Scientist: The target is a DUF4198 domain-containing protein from an unclassified Acidovorax.

Target sequence: MHALKYHKTIIQWGVIAKKELGQQFEIVALEADTPDAGQPMRVRVLFDGKPIAGIRLSLGEKGAPVTTAEDGTATVTPTAGINQLLAIRRVPVANDPRTTSMSWEYLLAFPAH

Starting nanobody, numbered sequentially along its chain: QVQLQESGGGLVQPGGSLRLSCAASGSISSNNDMGWYRQTPGNQRELVATIMSDGFIAYADSLKGRFTISRENAENTVYLQMNSLKPEDTAIYYCKYRENRYNGDAKRYWGQGTQVTVSS

Modelled complex:
Amino acid sequence: MHALKYHKTIIQWGVIAKKELGQQFEIVALEADTPDAGQPMRVRVLFDGKPIAGIRLSLGEKGAPVTTAEDGTATVTPTAGINQLLAIRRVPVANDPRTTSMSWEYLLAFPAH
Amino acid sequence: QVQLQESGGGLVQPGGSLRLSCAASGSISSNNDMGWYRQTPGNQRELVATIMSDGFIAYADSLKGRFTISRENAENTVYLQMNSLKPEDTAIYYCKYRENRYNGDAKRYWGQGTQVTVSS
């Protein structure tokens, strides 16, 4: 399996937290102020710069997954402190003797109150 | 400063309905989120519903279909319609106002709460 891994860490929230970095696989925050624990927070997932549906997102190692809507958006509910939001896209690969699948992983780390 | 006044709580039988109101006054920005939380003794406040400045609505998963949040455009007032009430909905319901400032540091205000009691 070939895997491409990306990450972004938000140190301090502000309008820069919403900036798209142009990575091939990307979670983009849709809010600029520090999120509150227990309140929903919106994100969008991009692939090749375009919103992508059906992507699983999980918050922390034990968080229940959510899936992006047709416009690439999803909501997650952070906990206090540092949160790690993971998105994974996996695609089967036919006709390649070296691998049976390709995956992209994106980790967004961010603080919440 | 923002002040919040909740109303509409009270005693209701199981299966009944209540409508909570929260009016915000003071220095109201156009870019705010409002919502409802509830708390039982010995527990943390939990989300019930929130409505964001752009109209996005989120509910606690366990409450979908029974509770509806809405907002009056001109009066900075948020409502919570609670239907099919159960004894486990008994709690103090708090209004929350979040002023989005887009500088990383939103301001947050809470009401004093209104008691909802569901009992036969």

Colleague: All structures and outcomes here are predictions from modeled complexes, not measurements.

Scientist: The first trial changes the binder's N to L at position 100, in CDR3. What happens?

Colleague: The substitution is predicted to be harmful, so the starting design remains the running best. N100 only grazes the target's D33, and the leucine variant has no reliable pose. So faint a contact does not explain the loss.

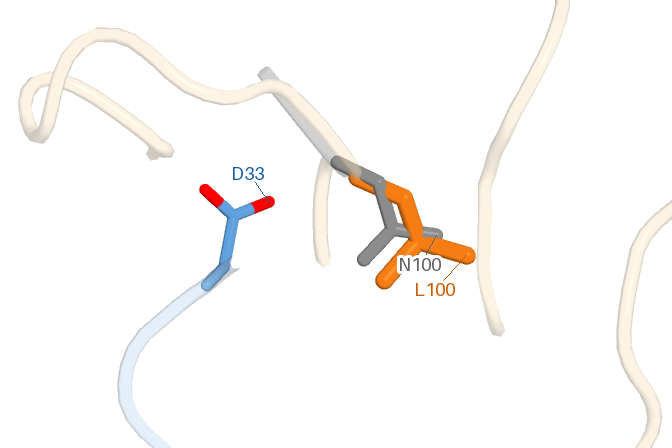
N to L at position 100 near target D33, overlaid on the earlier pose, with the old side chain gray, the new one orange and target residues blue. Each close-up shows one of several predicted models, with close polar atoms joined by dashes; the discussion ignores those that don't recur across predictions.

Scientist: What about A to P at position 106, in the same loop?

Colleague: Predicted affinity rises, and P106 joins the running best. Alanine and proline both rest against the target's D33, so the gain may come from shape: proline restricts the backbone and could hold CDR3 in a suitable conformation.

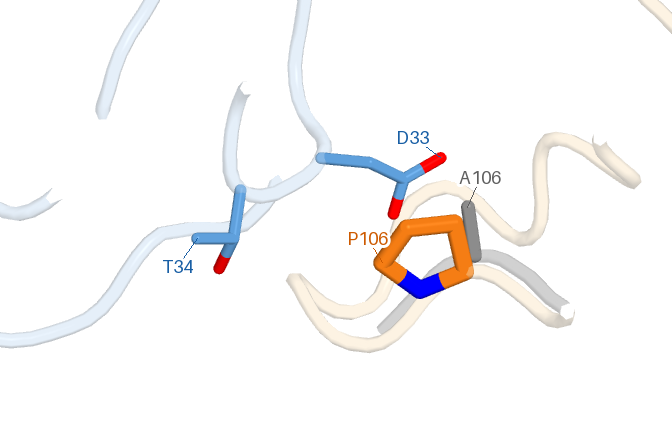
A to P at position 106, beside target D33 and T34.

Scientist: Next come D to Y at position 54 in CDR2, N to S at 103 and R to Y at 108.

Colleague: The predicted effect is strongly negative, with no dependable pose. In the running best, D54 forms a salt bridge with the target's R42, R108 forms one with target D36, and N103 has a backbone hydrogen bond to target D33. Uncharged tyrosines cannot keep those bridges, a plausible cause, though no single substitution can be blamed.

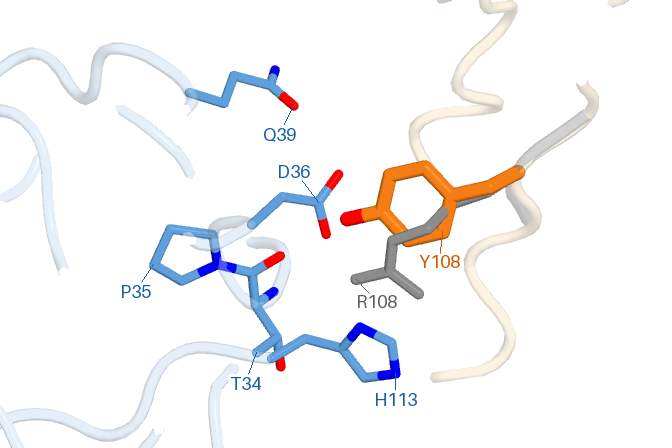
R to Y at position 108, overlaid near target D36, Q39 and H113.

Scientist: And N to T at position 100, by itself?

Colleague: That variant is expected to be a weaker binder, and it is not carried forward. Threonine stays polar but branches close to the backbone. Its complex is too uncertain to interpret, and asparagine's glancing contact with target D33 again offers little explanation.

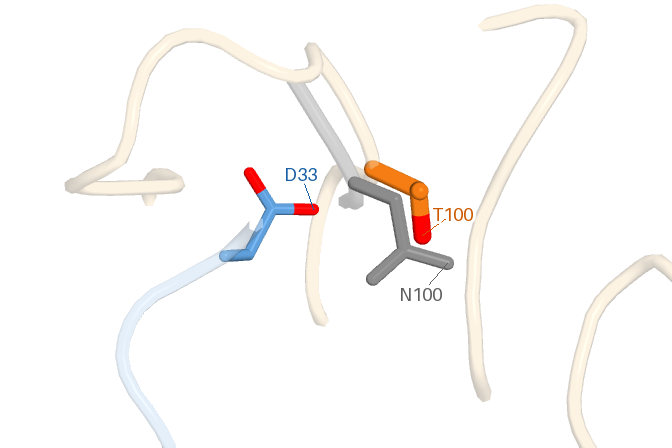
T in place of N at position 100, near target D33.

Scientist: Suppose we combine A to V at position 58 in CDR2, Y to R at 102 and D to L at 105.

Colleague: Predicted affinity falls sharply. Beforehand, A58 lies against the target's P40, Y102 has a backbone hydrogen bond to target D33, and D105 just brushes that same aspartate. The variant adds positive charge and removes negative charge in CDR3, but without a trustworthy pose the cause stays open.

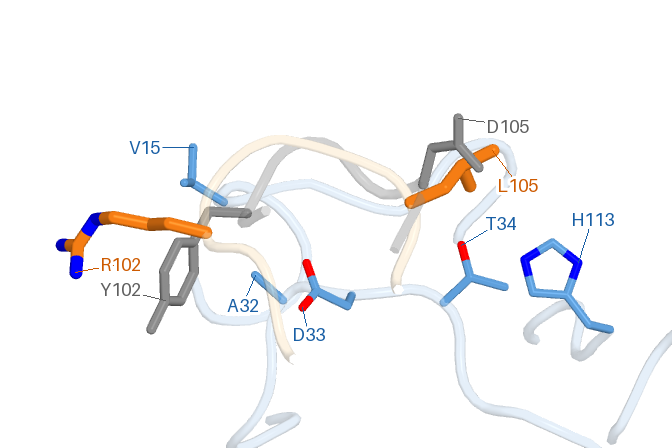
Y to R at position 102 and D to L at 105, with target A32, D33 and H113.

Scientist: How does the binder fare with M to F at position 52 in CDR2, Y to K at 102, N to Y at 103 and R to S at 108?

Colleague: The set is predicted to be very harmful, and no clear binding mode emerges. M52 only skims the target's E31, P40 and R42, while Y102 and N103 have backbone hydrogen bonds to target D33. Serine is short and neutral, so it cannot replace R108's salt bridge to target D36. That loss could mask any benefit from the other substitutions.

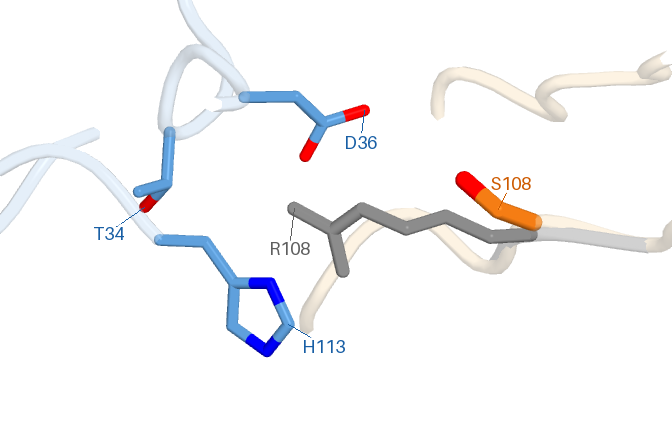
R to S at position 108, overlaid near target T34, D36 and H113.

Scientist: Take D to E at the binder's own position 33 in CDR1, with R to Y at 101, G to S at 104 and R to D at 108.

Colleague: This is expected to be a far weaker binder, with no settled pose. The binder's D33 has no lasting contact at this stage, but R101 has a backbone hydrogen bond to target D33, and G104 pairs backbone to backbone with target T34. Serine may disturb that close approach, while aspartate at 108 would put like charges together at target D36.

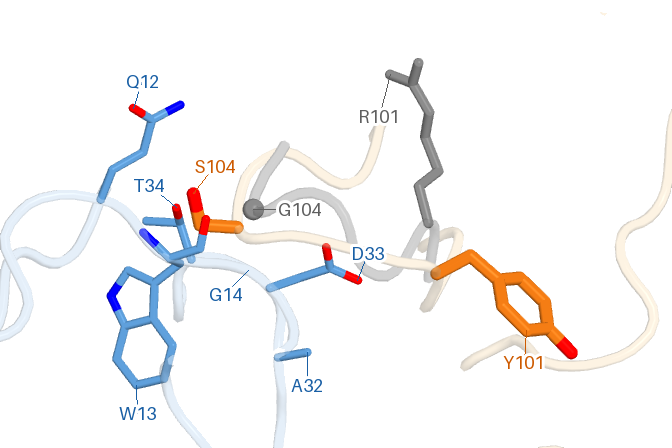
G to S at position 104 and R to Y at 101, overlaid near target W13, D33 and T34.

Scientist: What follows from D to W at position 54, K to Y at 96, N to T at 103 and P to R at 106?

Colleague: The predicted effect is large and negative, and the placement is unreliable. In the running best, K96 in CDR3 forms a salt bridge with the target's D36 and a hydrogen bond with its Q39. This variant gives up that charge, D54's charge opposite target R42, and the proline against target D33. Any of these could contribute, as could the change at 103.

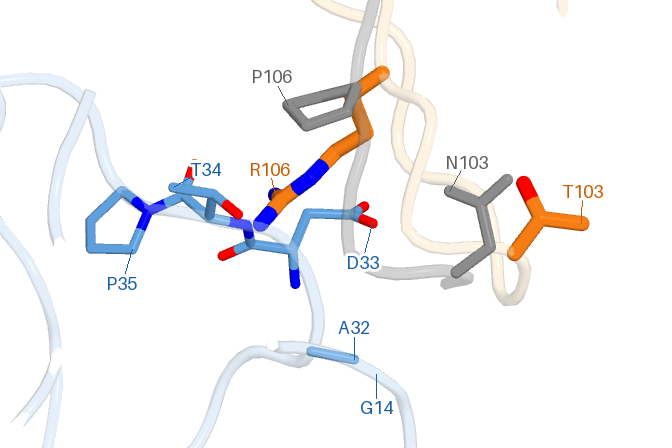
P to R at position 106 and N to T at 103, overlaid near target D33 and T34.

Scientist: Now N to E at position 100, N to Y at 103 and G to K at 104.

Colleague: Predicted affinity falls a long way, leaving no credible pose. Glutamate brings a negative charge near the target's D33, and lysine adds a long side chain where glycine hydrogen-bonds to target D33 and T34. Repulsion or crowding is conceivable, but the tyrosine's role cannot be separated out.

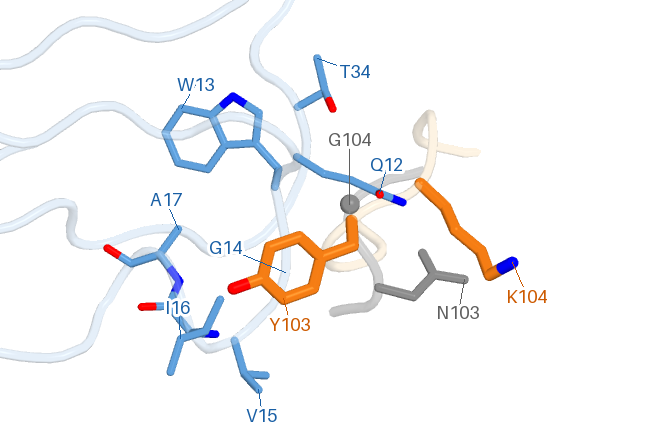
N to Y at position 103 and G to K at 104, overlaid near target W13, G14 and T34.

Scientist: What does R to F at position 108 do alone?

Colleague: It is predicted to be severely harmful, so the running best still differs from the start only by P106. R108 lies against the target's D36 and H113 and pairs its charge with D36. Phenylalanine offers bulk without charge and yields no convincing pose. Together with the tyrosine, serine and aspartate variants, this suggests the salt bridge matters.

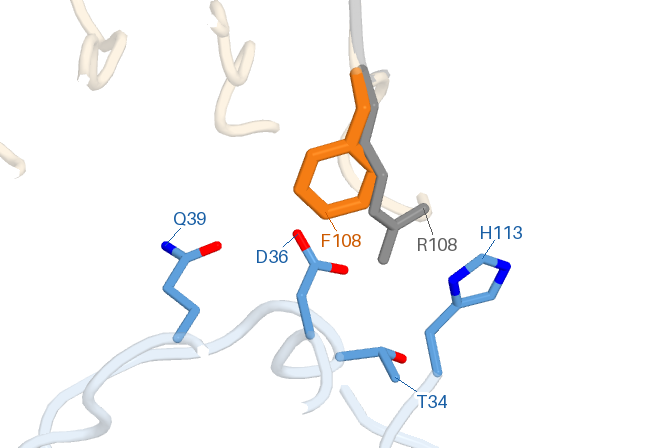
R to F at position 108, overlaid near target D36 and H113.

Scientist: Consider N to L at position 100, Y to G at 102 and N to Y at 103.

Colleague: The predicted effect is positive, and all three enter the running best. L100 now sits against the target's D33, and G102 keeps the backbone hydrogen bond to it. Y103 gives up asparagine's bond and lightly touches target W13, G14, A32 and D33. Elsewhere, the binder's D33 gains a hydrogen bond to target Q39, while G104 loses its bond to target D33 and R98 its bond to target T34.

Leucine alone at 100 is predicted to be harmful in the starting design, so context seems to matter. Perhaps glycine gives the loop freedom to accommodate its new neighbors.

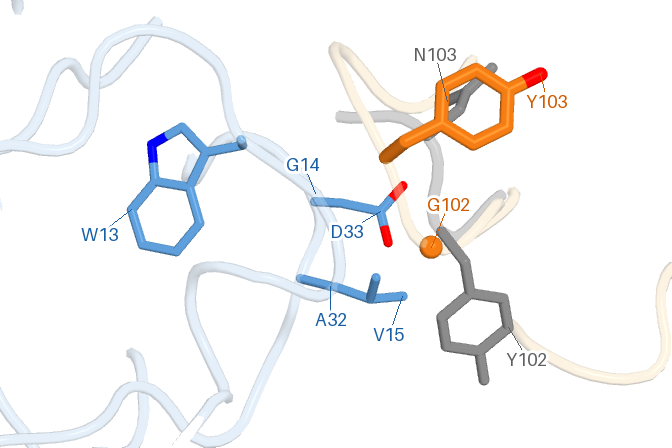
Y to G at position 102 and N to Y at 103, with target W13, G14, A32 and D33.

Scientist: On that background, what about N to S at position 32, M to F at 52, A to V at 58 and K to P at 107?

Colleague: This is expected to be a stronger binder and becomes the running best. Where methionine rests on the target's E31, F52 spreads across E31, P40, M41 and R42. V58 keeps alanine's contact with target P40, the binder's T50 shifts from target Q39 to P40, and R98 regains its bond to target T34. Positions 32 and 107 make no persistent contact before or after. Better coverage around P40 may explain the gain, though the credit belongs to the set.

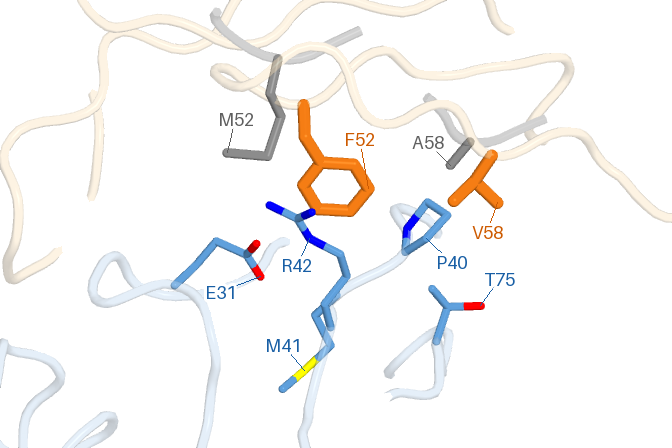
M to F at position 52 and A to V at 58, with target E31, P40, M41 and R42.

Scientist: And K to R at position 96?

Colleague: Predicted affinity falls steeply, although the charge is unchanged. R96 still hydrogen-bonds to the target's Q39 but lacks lysine's salt bridge to target D36. The bonds from binder D33 to target Q39 and from R98 to target T34 also disappear. Arginine's broader tip probably fits this polar network less well.

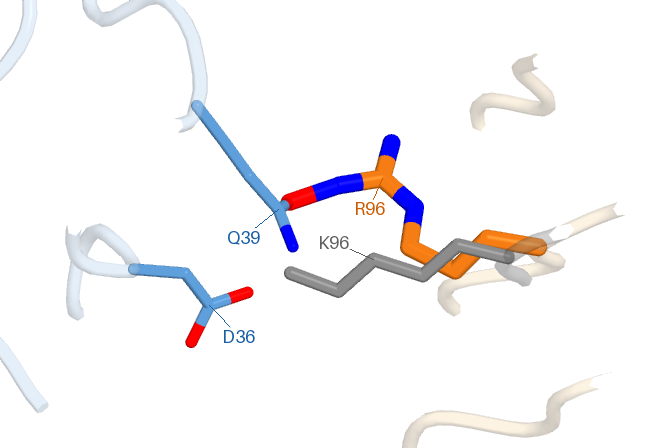
K to R at position 96, with target D36 and Q39.

Scientist: How about F to A at position 52, G to T at 104 and D to T at 105?

Colleague: Together they are predicted to be highly harmful, and the pose becomes uncertain. Alanine removes the ring that covers the target's P40 region. In the running best, G104 pairs with the backbones of target W13 and T34, and D105 hydrogen-bonds to target H113. Branched threonines could upset both arrangements, but the effects cannot be told apart.

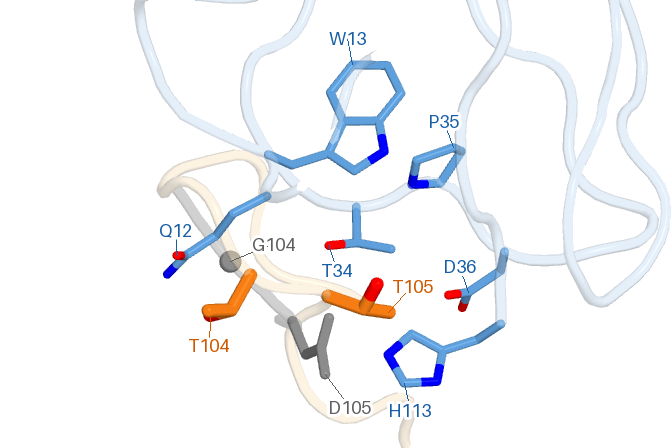
G to T at position 104 and D to T at 105, overlaid near target W13, T34 and H113.

Scientist: What if the only substitution is F to Q at position 52?

Colleague: The predicted effect is markedly negative. Glutamine makes hydrogen bonds to the target's E31 and R42, but the ring's broad packing is gone. T50 also leaves target P40, K96 loses its bond to target Q39, and R98 loses its salt bridge to target D36. New bonds from G102 and R108 to the target's backbone do not compensate. This patch seems to reward nonpolar coverage over extra hydrogen bonds.

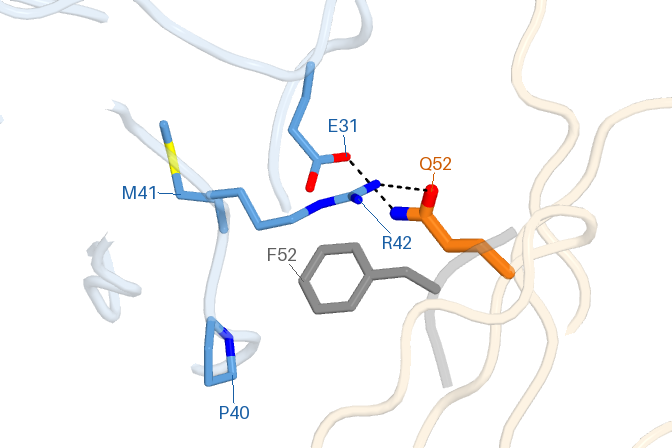
F to Q at position 52, with target E31, P40, M41 and R42.

Scientist: And going back from Y to N at position 103?

Colleague: The result is expected to be a much weaker binder, so tyrosine stays. N103 and G104 regain backbone hydrogen bonds to the target's D33, but G104 loses its pairing with target W13, and F52 its contact with target M41. Since tyrosine touches the target only lightly, its value may lie in positioning the loop.

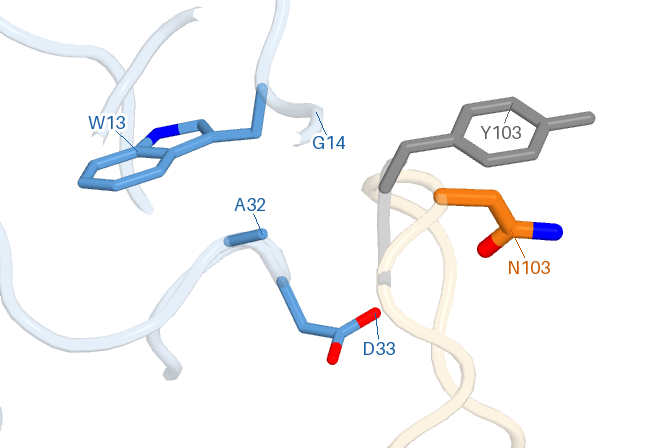
Y to N at position 103, with target W13, G14, A32 and D33.

Scientist: Then L to I at position 100, G to Y at 104, D to I at 105 and P to M at 106?

Colleague: Predicted affinity falls substantially, with no well-defined complex. L100 and P106 normally rest on the target's D33, G104 pairs with the target's backbone, and D105 bonds to target H113. Tyrosine may crowd the glycine's site, isoleucine's side chain at 105 cannot hydrogen-bond, and methionine lacks proline's rigidity. Their separate shares are unknown.

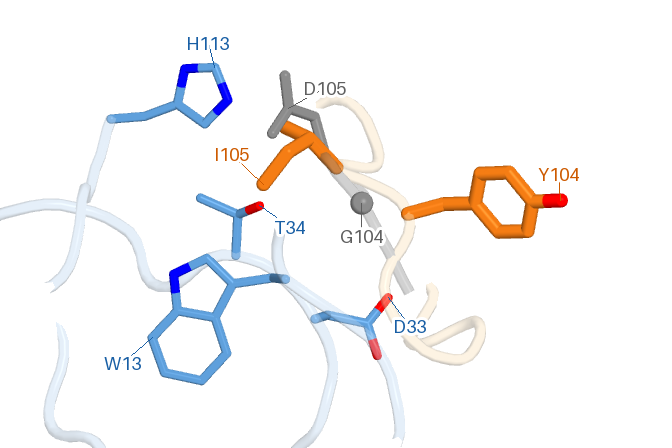
D to I at position 105 and G to Y at 104, overlaid near target W13, T34 and H113.

Scientist: Which design comes out best overall?

Colleague: The one carrying S32, F52, V58, L100, G102, Y103, P106 and P107. It is expected to be a far stronger binder than the start, and its modeled interface is confident.

Its sequence is: QVQLQESGGGLVQPGGSLRLSCAASGSISSNSDMGWYRQTPGNQRELVATIFSDGFIVYADSLKGRFTISRENAENTVYLQMNSLKPEDTAIYYCKYRELRGYGDPPRYWGQGTQVTVSS

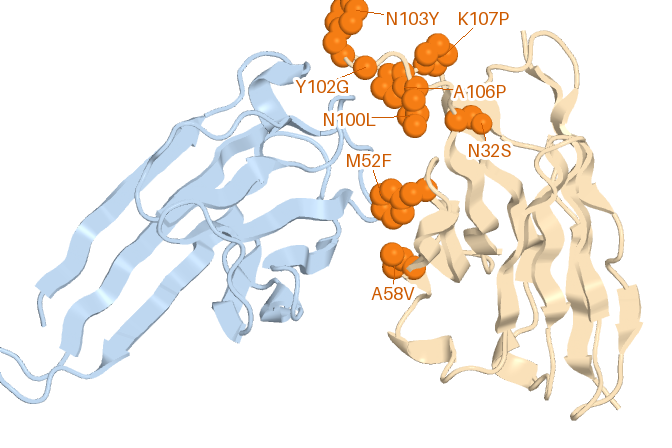
The final complex, with the target pale blue, the binder pale orange and side chains that differ from the start as orange spheres.

Scientist: So what does this target want from a binder?

Colleague: The predictions favor positive charges around the target's D36, from the binder's K96, R98 and R108, with lysine specifically at 96. They favor an aromatic ring at 52, with L47, T50 and V58 also covering target P40. D54 and F56 meet target R42, though neither is tested alone.

Along the target's D33 and T34, they favor a CDR3 that hydrogen-bonds through its backbone, with proline at 106, tyrosine at 103 in the company of L100 and G102, and D105 reaching target H113. Glycine at 104 looks worth keeping, although it is only ever replaced alongside other residues.

They argue against removing the charge at 108, putting glutamine at 52, or assuming that a conservative substitution or an extra hydrogen bond will improve predicted affinity.